# Editing a minibinder against an Arcobacter restriction endonuclease

The target was a restriction endonuclease, or possibly one domain of it, from an unclassified Arcobacter.

Target sequence: MYNCSNIVIDFEVKVYEKVDSSDKYLDLLVYELEKPDNKYAIEFKAPMKSASGNSNQTKTRKKIYKDIARLSYLKEHNKHIINGYFFMITDEKPYFNASTKRDNTFNTSNGHSGNLSSFRNHYKLKNTFNFDFIWENIDENSIVGKFAWLKCIKV

Starting binder: HRRGARRRMYLVPRDDGSLEEIPEEGAAPSLRDLARSDDPRRRALNRALAERVSDFVRDLARALLARR

Predicted starting complex, target first:
């Protein structure tokens, strides 16, 4: 007798090939073995300071919005995807601290409400979707030697 | 980078209510695989992420199984 109560976790699943010529893989896909038409998609990022001081934060902020847009693409265009979930952890304060610059189309600061308008045409998104960046463990005295956590963004 | 190999894991409910991780075909993908790195700080960051994602996935799994 099979254990019919199994949960499946698929890693690095090719799901974006129709919209991205590279970077075609979703991090995790989760579902009941017996109910494969009801799947849950998970993307995550963990950007970190490097010894070289690499400052790719602007590119990474765009990739954060791209991940959320890709989850929205799956939900709108794959009838088996029920919800998407985005997770992030970082030790880099500029992701969650407020910016005074106007060049930050892909703002991730704590309390900011973002949207997917920059990716709407590329990912063929029909719905307007706003999401809040809510950062945890960002107290100035508690972040030294620690990591900040983005509250999961549900799509 | 991947050459067609499916990476799959199962969460299997046990009699004590826990969820056991069982990789498909003896391959060793697991939620812990998210923590791979030679850099100790990168490994710590990835482990912290993996623990949070794993907690969410296990809560989701329990919720799905409770609806059976």

All structures and binding effects described here came from computation rather than measurement.

## 1. L34Y and R41E

Together, L34Y and R41E were predicted to be neutral. Y34 kept the leucine's contact with target F44, reached target F11 and hydrogen-bonded to target E12. E41 lost the arginine's salt bridge to target D91 and only grazed target M48. Gain and loss may have cancelled, and the starting binder remained the working design.

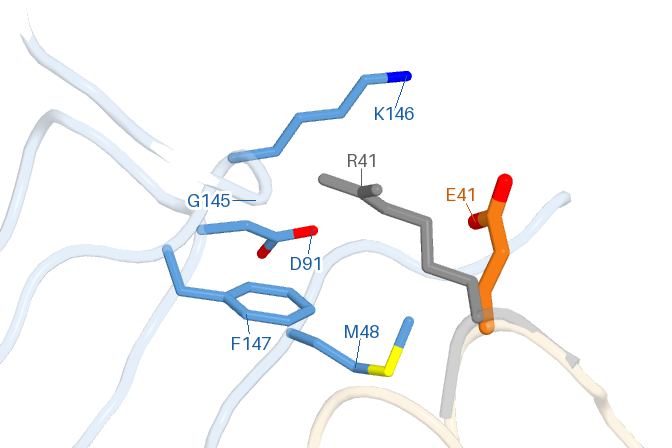
R41E near target M48 and D91, with the old side chain gray, the new one orange and target residues blue. Throughout, dashed lines are the polar contacts of just the one model drawn; the discussion ignores those that don't recur across predictions.

## 2. M9L and L45I

With M9L and L45I, computed binding held about level. On the binder's first strand, L9 preserved the backbone pairing with target I9 and also touched target F11. On the second helix, I45 kept the leucine's contacts with target A46, M48, I89, T90 and F147. Binder R2 lost its salt bridge to target E12 at no evident cost. Neither edit was kept.

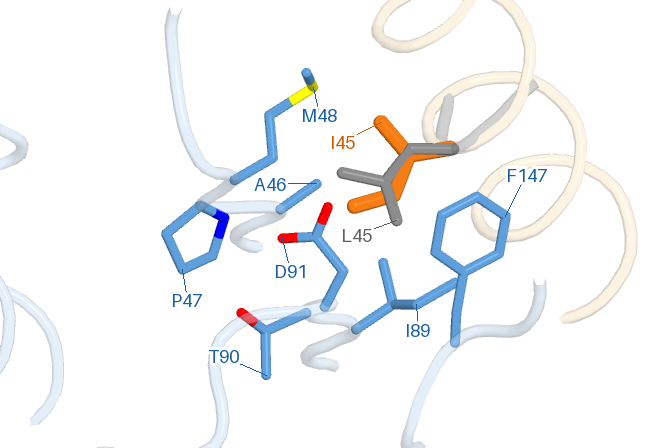
L45I among target A46, M48, I89 and F147.

## 3. L45I and F56M

Pairing L45I with F56M was expected to reduce affinity. F56, on the second helix, had lain against target I42, Y85 and F87, whereas methionine reached only F87. I45 also slipped away from target A46. Since L45I had been tolerated in variant 2, losing the broad aromatic ring seemed the likelier cause. The variant was dropped.

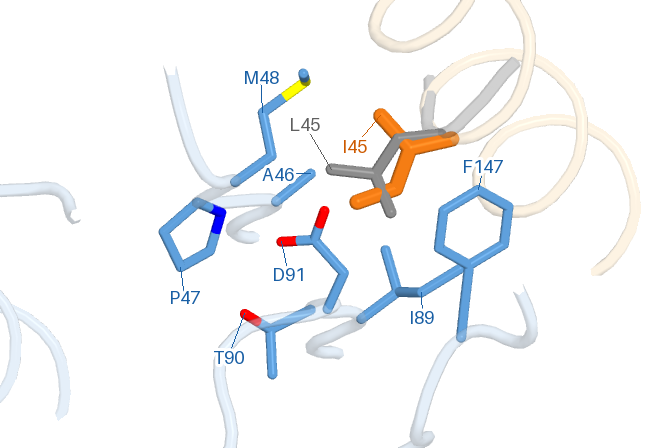
L45I beside target M48, I89, T90 and F147.

## 4. L11V and L45V

The variant carrying L11V and L45V was less likely to bind, by the model, and was set aside. V11 retained the leucine's contacts with target I7 and I9. The shorter V45 still met target M48 and F147 but lost A46, I89 and T90, suggesting an underfilled hydrophobic site.

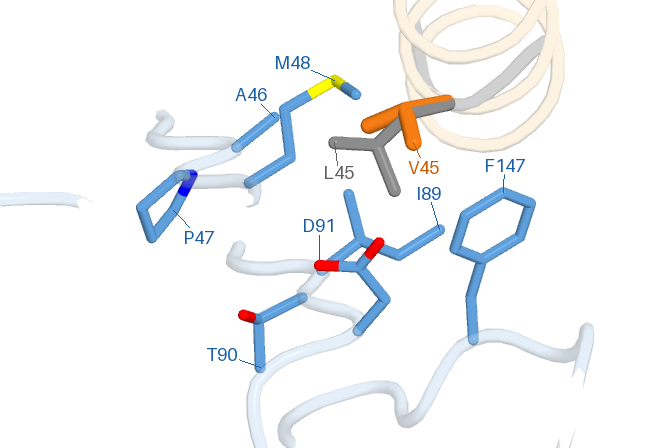
L45V with target A46, M48, I89, T90 and F147.

## 5. I22V and R68H

I22V and R68H left predicted affinity essentially unchanged. Neither residue at position 22, on the second strand, had a lasting target contact. At the binder's tail, H68 gave up the arginine's contact with target S5 and its salt bridges to target E32 and E34, which apparently mattered little. The working design stayed the same.

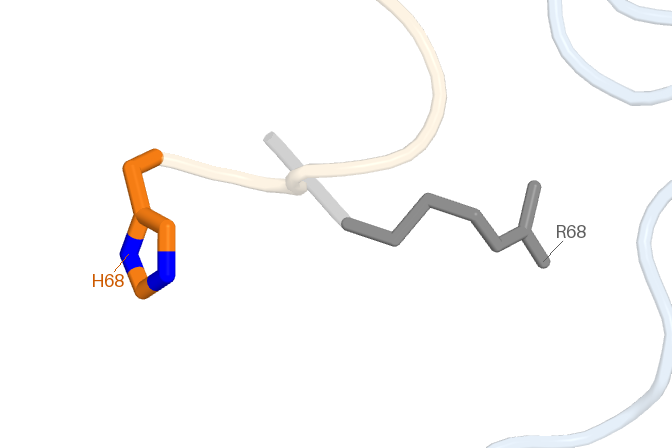
R68H with the old binder overlaid on the new pose and no target residue near enough to draw.

## 6. R8Q and F56Q

Computed binding went down with R8Q and F56Q, and both were discarded. Q8 replaced a salt bridge to target D10 with a hydrogen bond and lost the hydrogen bond to target Y31. Q56 lost target I42 and placed a polar amide against target Y85 and F87. Either edit could have been responsible.

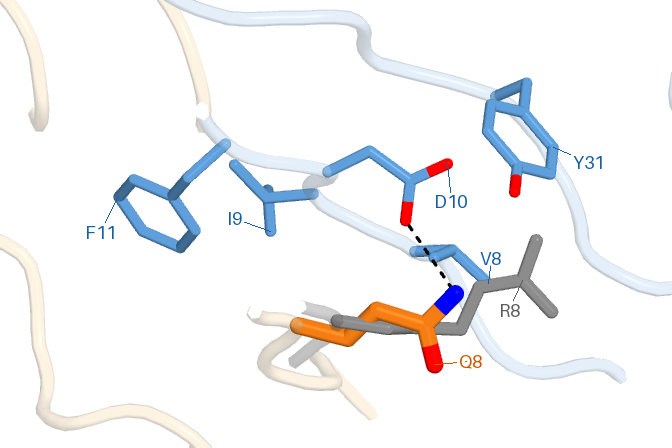
R8Q near target V8, D10 and Y31.

## 7. M9F and L45S

M9F with L45S was expected to give a weaker binder. F9 maintained the strand pairing and added target F11, although binder L11 lost its side-chain contact with target I7. Small, polar S45 let go of target A46, I89 and T90, as valine had, again suggesting that this site needed hydrophobic bulk. The pair was not kept.

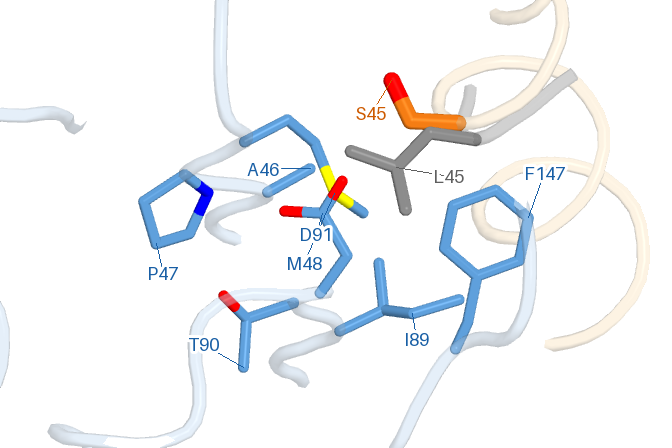
L45S among target A46, M48, I89 and F147.

## 8. S30D and L34F

The model found no appreciable change in binding from S30D and L34F. Loop residue S30 had only brushed target F11, and aspartate made no stable contact. On the first helix, F34 rested against target F44 as leucine had, and binder V53 now reached it too. Position 34 seemed to accept various large side chains, but neither edit was adopted.

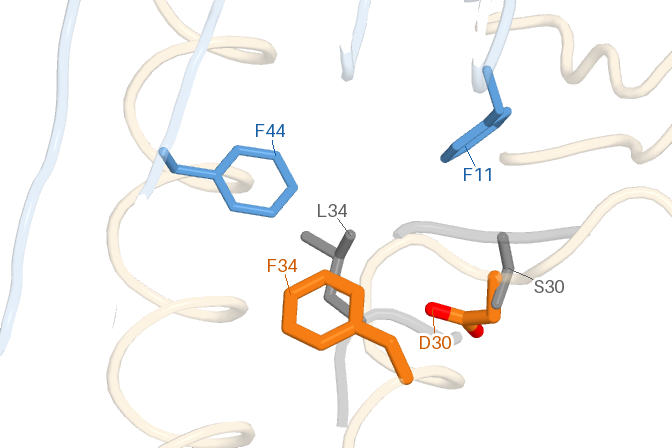
L34F and S30D near target F11 and F44.

## 9. R2L and L11A

R2L and L11A were predicted to be deleterious together and were dropped. L2 could not form the salt bridge to target E12, though variant 2 had lost that without harm. A11 still paired with target I7 but no longer reached target I9, so thinner hydrophobic cover beside the strand was the more plausible explanation.

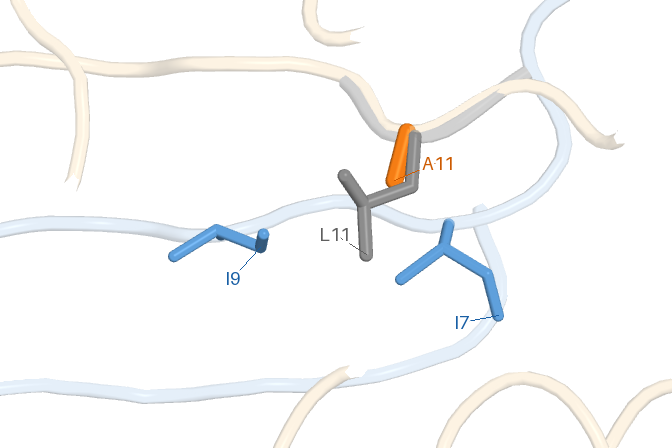
L11A beside target I7 and I9.

## 10. R7Q and L60S

With R7Q and L60S, computed binding fell sharply. Q7 kept its backbone hydrogen bond to target F11 but lost the salt bridge to target E12. On the second helix, S60 abandoned the leucine's contacts with target V30 and Y40. New backbone bonds from binder G4 and R6 evidently did not compensate. The variant was rejected, with the blame unresolved between its edits.

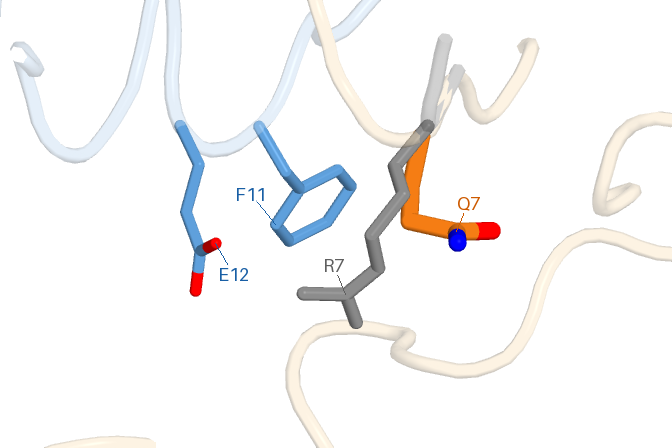
R7Q next to target F11 and E12.

## 11. R2K and A48V

The combination of R2K and A48V was predicted to be neutral. K2 did not sustain the salt bridge to target E12, further suggesting it was dispensable. V48, on the second helix, added target I89 to the alanine's contacts with target F147 and W149. The working design was unchanged.

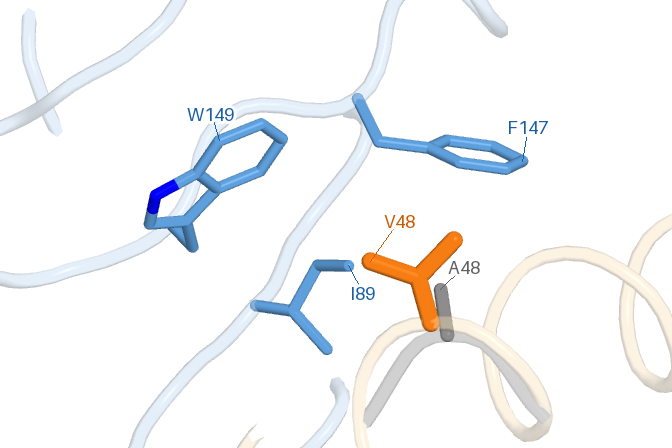
A48V against target I89, F147 and W149.

## 12. R42Q and A48P

R42Q and A48P were expected to enhance affinity, and this variant became the working design. Q42 preserved the hydrogen bond to the target A46 backbone and the contact with target M48. P48 added target I89, but so had valine, without predicted benefit. Nearby, binder L49 gained target A46 and F87, while binder L45 traded target A46 for D91. Proline may have reseated the helix, though neither edit was tested alone.

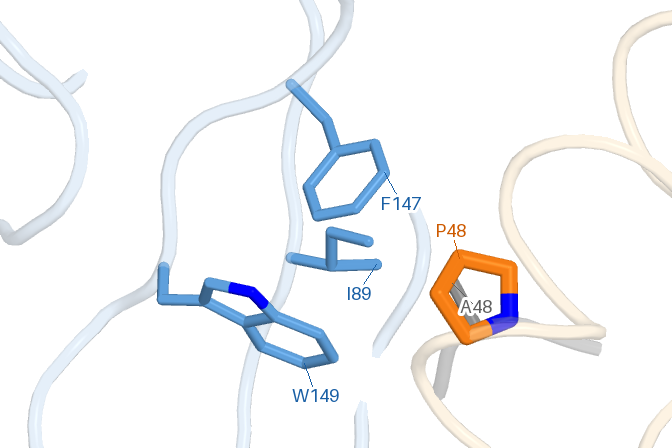
A48P against target I89, F147 and W149.

## 13. M9L and P29L

Computed binding went up with M9L and P29L, and both were carried into the working design. L9 touched target I9 and F11, as methionine by then did, and loop residue L29 met target F11 just as proline had. The contacts did not explain the gain.

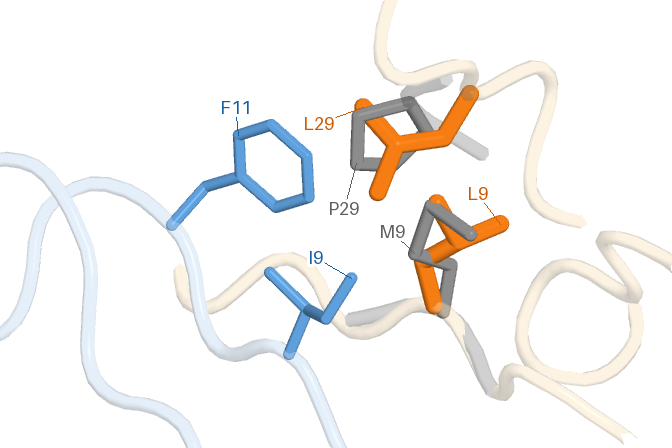
M9L and P29L beside target I9 and F11.

## 14. R2V and Y10I

Adding R2V and Y10I made binding less likely, by the model, so neither was retained. R2 had by now only grazed target E12, and valine made no lasting contact. On the first strand, I10 kept the tyrosine's contact with target V8 and added target N6. No substantial lost contact accounted for the decline.

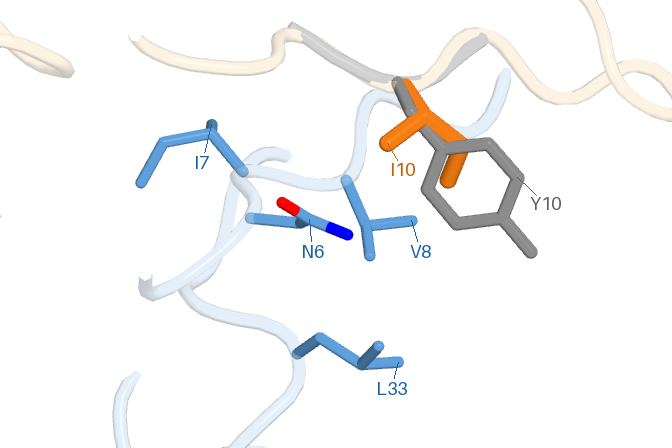
Y10I near target N6, V8 and L33.

## 15. Y10L and D39Y

Y10L with D39Y was expected to reduce affinity and was discarded. L10 still met target V8, but Y39 had less hold on target M48 than the loop's aspartate. Binder R41 regained its salt bridge to target D91 while approaching the like-charged target K49. Together with variant 14, this hinted that position 10 preferred tyrosine, though neither variant isolated it.

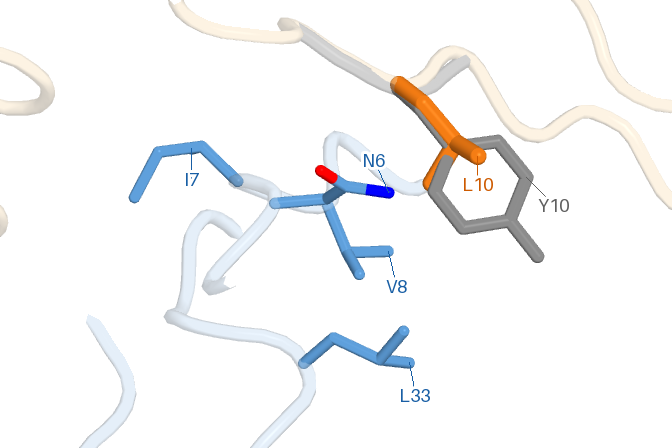
Y10L near target N6, V8 and L33.

## 16. D33S and R68H

Predicted affinity stayed about the same with D33S and R68H. Position 33, on the first helix, had no lasting contact before or after. Where R68 had only skimmed target E32, H68 touched target C4 and hydrogen-bonded to target E32 and K35. Tail contacts again seemed to count for little, and the edits were not adopted.

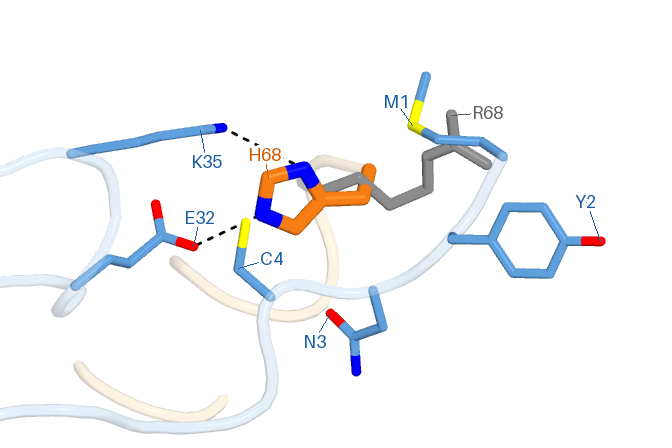
R68H among target C4, E32 and K35.

## 17. L29A and D33S

L29A and D33S were predicted to be neutral, leaving the working design in place. A29 still touched target F11, and S33 now brushed it. The leucine's bulk therefore seemed unnecessary at position 29.

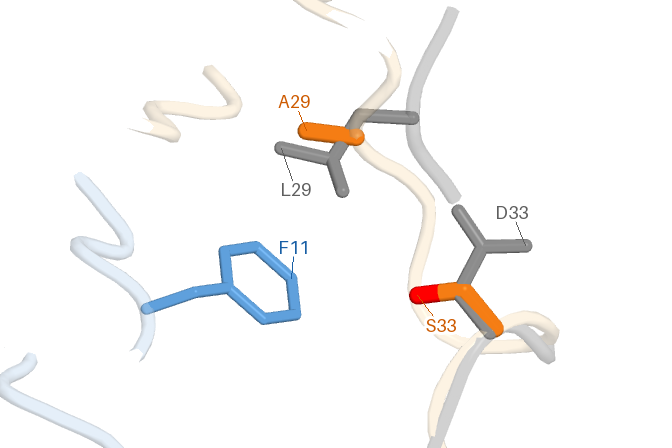
L29A and D33S beside target F11.

## The final design and what the target favored

Variant 13 was the best overall, carrying M9L, P29L, R42Q and A48P. It was expected to be a stronger binder than the start, and its interface was modelled with confidence.

Final binder: HRRGARRRLYLVPRDDGSLEEIPEEGAALSLRDLARSDDPRQRALNRPLAERVSDFVRDLARALLARR

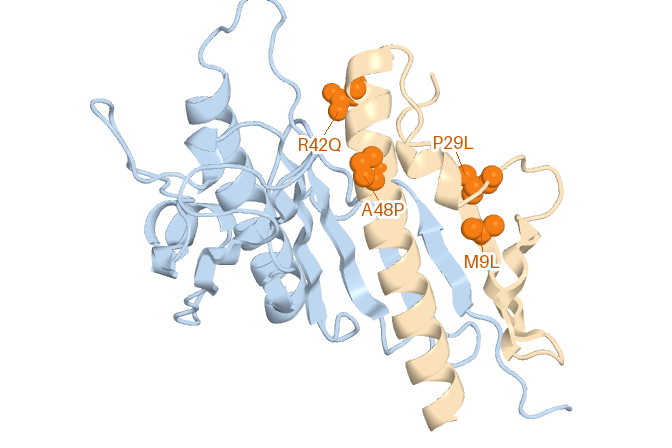
The final complex, with the target pale blue, the binder pale orange and side chains that differ from the start as orange spheres.

The predictions favored a binder strand paired with target I7, I9 and F11, with leucines at binder positions 9 and 11. They also supported keeping binder R7 and R8 opposite acidic target E12 and D10, and binder Y10 over target V8.

Along the second helix, the preferred side chains were mostly hydrophobic: leucine, or possibly isoleucine, at 45 near target A46 and F147, L49 against target F44 and I89, F56 across target I42, Y85 and F87, and L60 against target V30 and Y40. Binder Q42 and P48 were favored as a pair. Positions 2, 29, 34 and 68 appeared more forgiving.

Because edits came in pairs, individual preferences remained inferences. The predictions argued most consistently against shrinking binder L11 or L45, replacing the rings of Y10 or F56, and putting polar side chains at 45, 56 or 60.